Shaping a minibinder against an AsnC family transcriptional regulator

The binder covered a sheet of largely hydrophobic strands, the loops beside it and a helical stretch near the C-terminus of its target, an AsnC family transcriptional regulator from Gammaproteobacteria. It was an 89-residue helical minibinder. All structures and binding effects described here were computed, and none was measured.

Target sequence: MSGVSAVVLIKAETGLVNELAQQLARLPGVTEVFSVAGRYDLVALVRVRENEDLAEVISHQIRKLEGVIGTETLIAFRVYTKEQLAAVVDVD

Starting binder: SNSEEETEAMLSEARRARSEIAQLLEQGDEPKALQVLFMLMLAVEEFPQFATPELLNLLRELFIKIASGEISEEEFDEYFDRIEEIISR

The first candidate combined G28→W in a loop with I64→V, A67→K and S68→N in helix 3, and came out far behind the starting design in the prediction. It had no reliable pose. Originally G28 had grazed target R39, while the other three lay against target F34, V36 and A37. A long, charged lysine may have suited the valine's surface poorly.

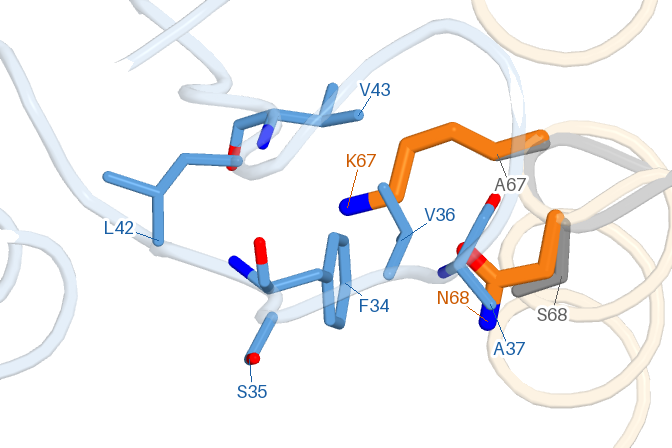
A67→K and S68→N overlaid on the earlier pose near target F34, V36 and A37, with old side chains gray, new ones orange and target residues blue. Only one of the repeated predictions is pictured each time, with dashes for its possible hydrogen bonds; the text goes by what most predictions agree on, which may be fewer bonds.

N2→M (helix 1), L34→R (helix 2), F63→L and A67→S (helix 3) together fell far behind in the prediction. The model could not place this binder confidently. N2 had made no lasting contact, but L34 had brushed target V7 and L9, F63 had packed against target F34, V43 and L45, and A67 against target V36. Adding charge and polarity to that nonpolar face was a plausible cost.

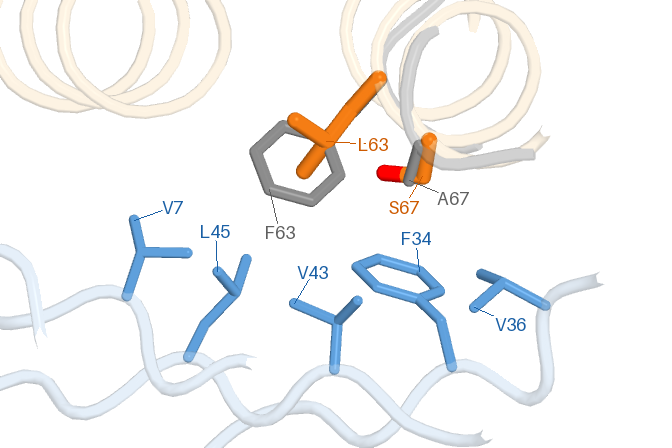
F63→L and A67→S overlaid on the earlier pose near target F34, V36, V43 and L45.

Pairing E5→Q in helix 1 with E45→R in helix 2 put the next candidate far behind in the prediction. Its docking was uncertain. E5 had rested on target V89, near the like-charged D90, and E45 had formed a salt bridge with target R47, which an arginine would probably repel.

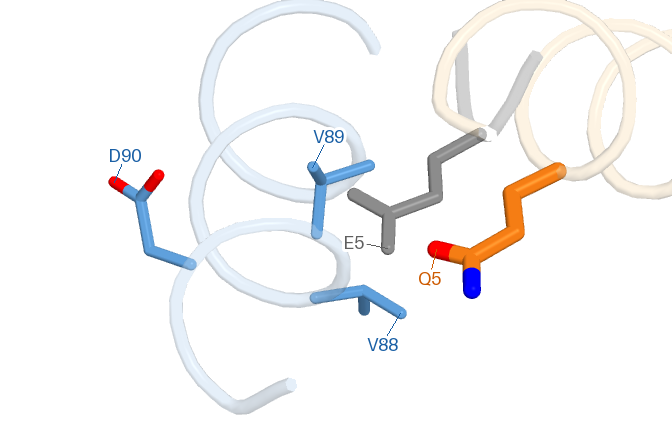
E5→Q near target V88, V89 and D90.

With E5→Q and E6→G in helix 1 and L42→T in helix 2, the prediction was again far behind. No dependable complex emerged. E6 had lain against target K82, and L42 against target R47 and R78. Glycine can loosen a helix, and threonine offers less carbon to cover arginine stems.

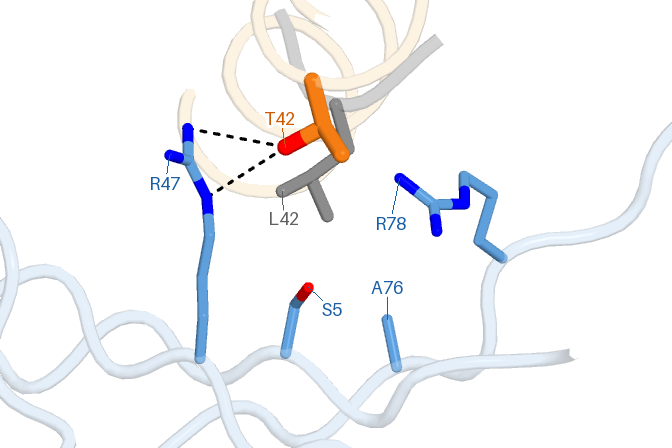
L42→T near target R47 and R78.

E13→F in helix 1, with P31→E and L42→M in helix 2, trailed far behind in the prediction. The pose was unresolved. Phenylalanine could not keep E13's hydrogen bond to target Y80, and methionine put a more flexible chain by target R47. P31 had packed against target L9 and E72, so a glutamate there may have met repulsion.

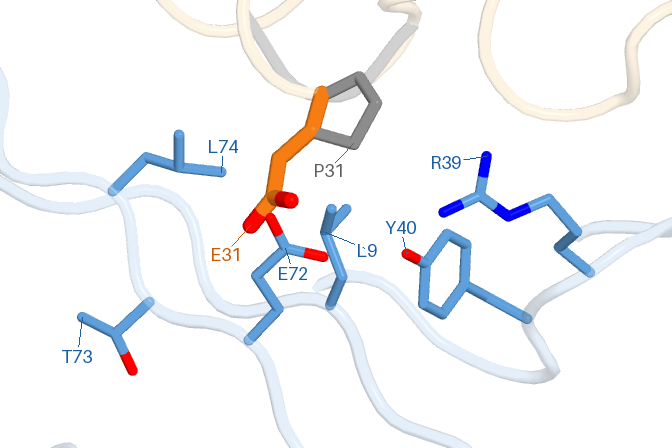
P31→E overlaid on the earlier pose near target L9, E72 and L74.

Another candidate joined E13→F and I64→V to F38→T in helix 2, and landed far behind in the prediction. It too lacked a credible pose. Besides altering contacts with target Y80 and F34, it removed a ring that had spanned target S5, A6, V7, L45, R47 and A76. Threonine was probably too small to fill that space.

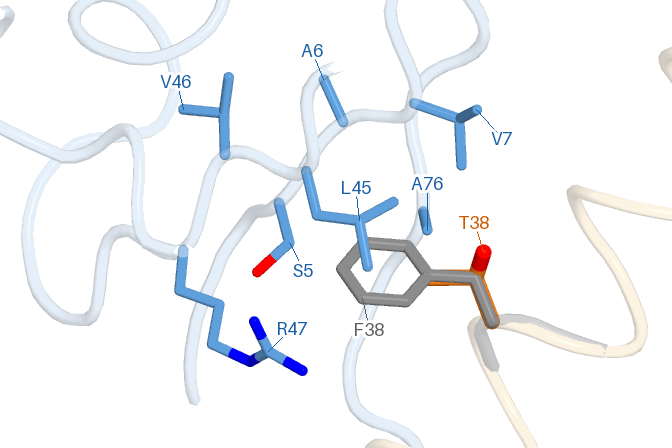
F38→T overlaid on the earlier pose near target V7, L45 and R47.

The prediction placed E5→M, P31→D and L34→Y far behind. No placement could be trusted. E5 had touched target V89, while P31 and L34 had both bordered target L9 from the start of helix 2. An acid near target E72 was again a suspect, as was crowding by the tyrosine.

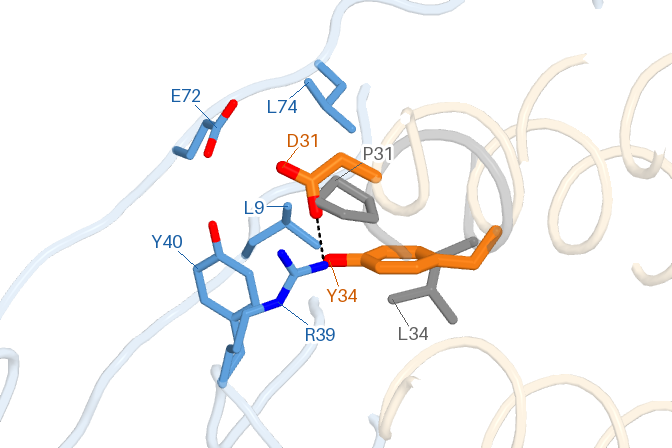
P31→D and L34→Y near target L9, E72 and L74.

E6→D, G28→R, Q35→R (helix 2) and F47→M (the following loop) came out plainly behind in the prediction. R35 touched target A76 but lacked Q35's packing against target L74 and hydrogen bond to the I75 backbone. M47 left the patch of target T81, K82 and L85, and neither D6 nor R28 held a contact. Binder E13 also lost its bond to target Y80, suggesting that this flank had loosened.

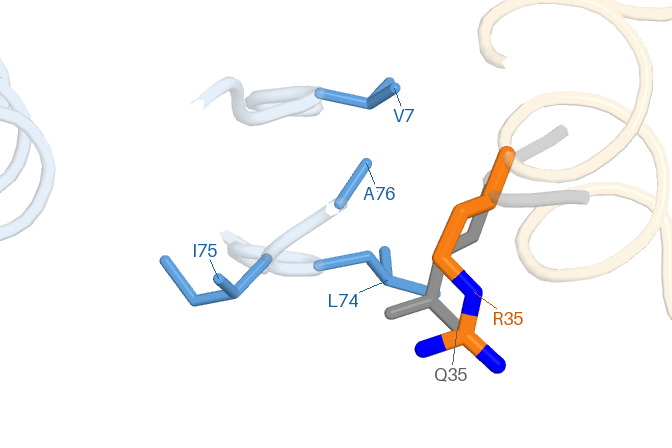
Q35→R near target L74, I75 and A76.

The candidate carrying F47→L, F63→Q and I64→V ranked far behind in the prediction. The model found no convincing arrangement. All three substitutions shrank hydrophobic side chains, the first against target L85 and the others against target F34. Polar glutamine seemed a poor match for target V43 and L45.

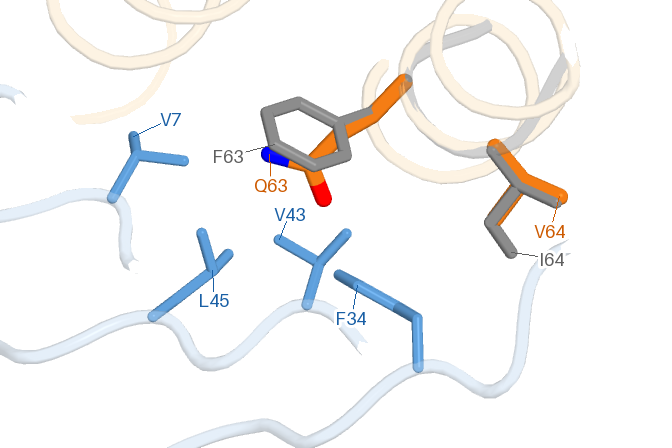
F63→Q and I64→V overlaid on the earlier pose near target F34, V43 and L45.

E13→V with G69→E, in the loop after helix 3, came out ahead in the prediction. V13 exchanged the hydrogen bond to target Y80 for nonpolar packing against target L85 and V88, and E69 just reached target G38 and R39, where glycine had made no lasting contact. Binder E45 gained a salt bridge to target R78, and E5 withdrew from target D90. Better matching of both charge and hydrophobic surface may have helped. This became the best design so far.

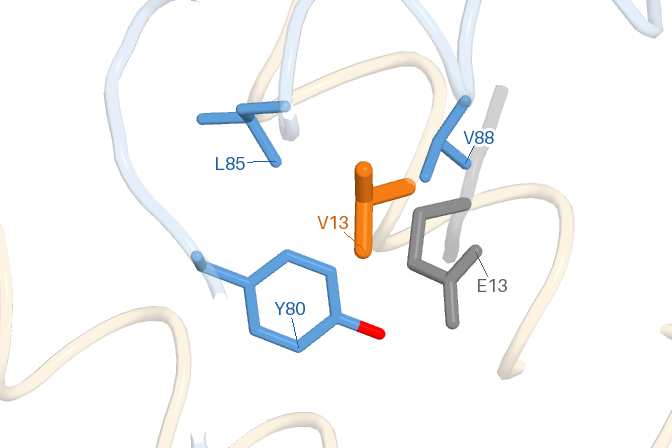
E13→V near target Y80, L85 and V88.

On that background, M39→E and A43→T in helix 2, together with F63→L, moved ahead in the prediction. M39 had only packed against target A76, whereas E39 added a salt bridge to target R78 and hydrogen bonds to the F77 and R78 backbone. T43 bonded to the backbone of target Y80, where alanine had held no contact. L63 kept target F34 and L45 but lost V7 and V43. The new polar anchors probably explained the gain, and all three substitutions were kept.

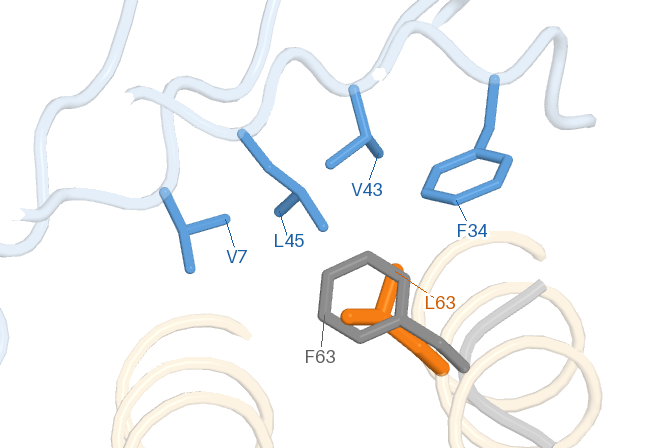
F63→L near target V7, F34, V43 and L45.

E6→D, E39→H and F47→M dropped far behind the best design so far in the prediction. D6 gained a salt bridge to target K82, and M47 retained target K82 and L85, though not T81. H39 merely leaned on target Y80, while the glutamate's bonds and those of binder T43 disappeared. Losing that network likely outweighed the new bridge.

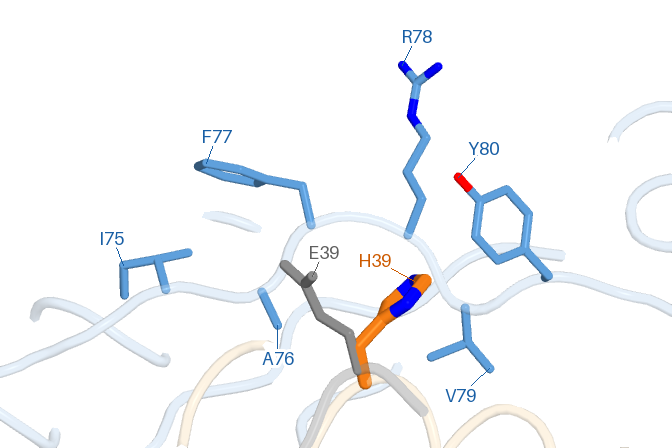
E39→H near target F77, R78 and Y80.

M41→R, L42→A and T43→N in helix 2, plus I64→L, finished far behind in the prediction. R41 bridged to target E32, where methionine had only skimmed target L45 and R47. N43 added a bond to the target R78 backbone, and L64 stayed on target F34. However, A42 lost target S5 and R47, and binder P31, F38 and L63 each shed packing. Extra polar bonds apparently could not make up for a looser fit.

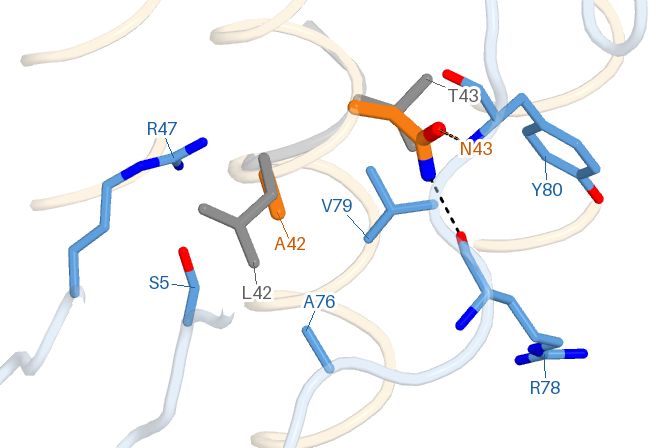
T43→N and L42→A near target S5, R47, R78 and V79.

A candidate with F38→I and the loop substitution E70→K was far behind in the prediction. I38 held target V7 and L45 but no longer reached S5, A6 or R47, and K70 lost a faint touch on target A37. Other binder packing also fell away. As with threonine, the likely problem was replacing a broad ring with a smaller, branched side chain.

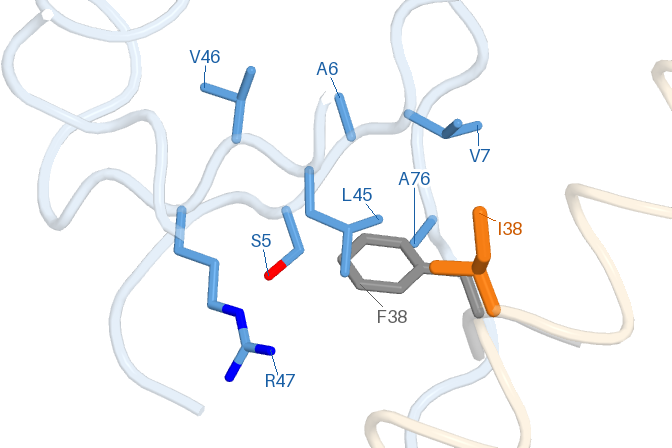
F38→I near target S5, V7, L45 and R47.

Combining E39→Q with S68→F left the binder far behind in the prediction. Its position could not be established. Glutamine removed the charge that had paired with target R78, and phenylalanine put a bulky ring where serine had bonded to the target A37 backbone. Either could have been responsible.

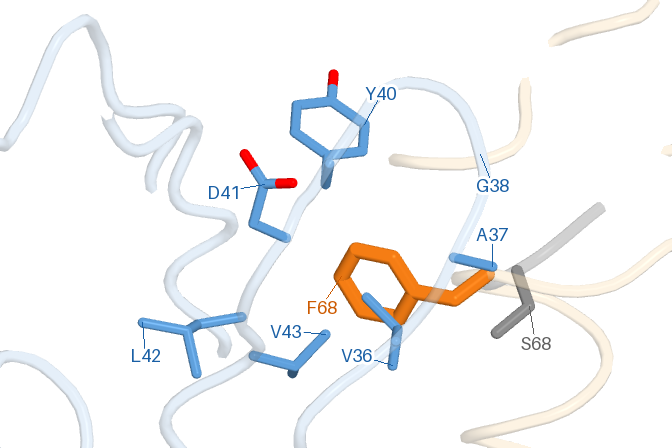
S68→F overlaid on the earlier pose near target V36, A37 and G38.

V13→T, with L42→I, E45→I and E46→K in helix 2, also sat far behind in the prediction. There was no well-defined complex. V13 had packed against target Y80, L42 against target S5, R47 and V79, and E46 had grazed target V79 and Y80. Removing E45's bridge to target R47 while adding a lysine probably suited this basic region badly.

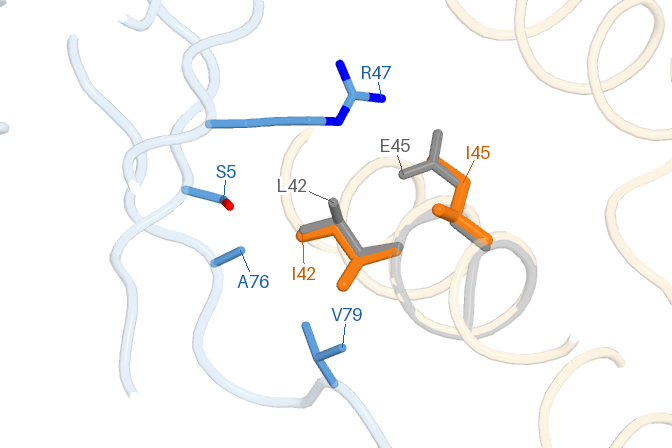
L42→I and E45→I overlaid on the earlier pose near target S5, R47 and V79.

For E5→S, E45→K and E69→Y, the prediction came out plainly behind. S5 skimmed target V89 much as before. K45 switched partners from target R47 to E32, and binder F38 and L42 also lost R47. Y69 packed and hydrogen-bonded with target R39, but the salt bridges to it from binder E69 and E30 were gone. Both arginines seemed better served by acids.

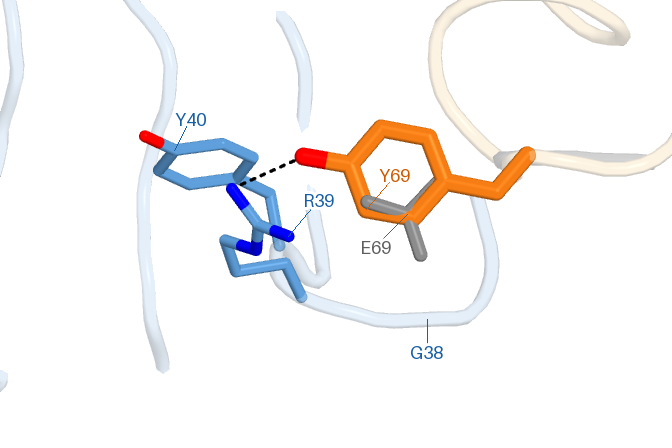
E69→Y near target G38, R39 and Y40.

A9→G in helix 1, E46→N, I64→V and S68→D pulled ahead in the prediction. N46 turned a glancing contact into a hydrogen bond with the target Y80 backbone. V64 still packed against target F34, D68 kept serine's bond to the target A37 backbone, and binder E69 settled against target G38. G9 loosened contact with target L85 and V89, which offered no obvious benefit. The new bond may have helped, though no substitution was isolated. All four were kept.

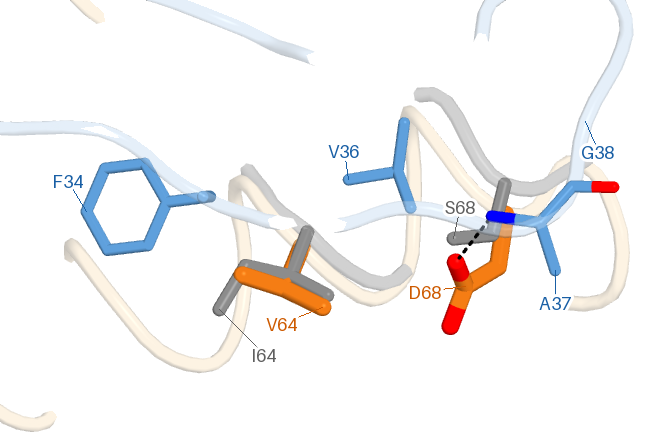
S68→D and I64→V near target F34, V36 and A37.

That candidate was the best overall, far ahead of the start in the prediction and with a confidently modelled interface.

Final binder: SNSEEETEGMLSVARRARSEIAQLLEQGDEPKALQVLFELMLTVENFPQFATPELLNLLRELLVKIADEEISEEEFDEYFDRIEEIISR

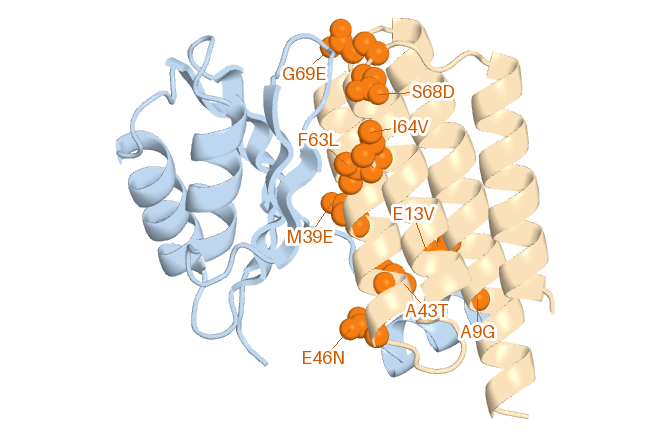
The final complex, with the target pale blue, the binder pale orange and side chains that differ from the start as orange spheres.

The predictions favored a hydrophobic center with precise polar anchors around it, although substitutions always came in groups, so individual preferences remained inferences. Binder F38 supplied a broad ring over target V7 and L45, flanked by P31 and L42. L63, V64 and A67 covered target F34, L45 and V36 with modest nonpolar side chains, while V13 and F47 covered target L85.

At the edges, the predictions favored acids facing the target's arginines: binder E39 for R78, E45 for R47, and E30 and E69 for R39. Binder Q35, T43, N46 and D68 provided hydrogen bonds to the target backbone at I75, Y80 and A37. The changes to avoid, by these predictions, were shrinking binder F38 or F47, replacing L42, removing the charge of E39 or E45, putting an acid at position 31, and trading close packing for extra salt bridges.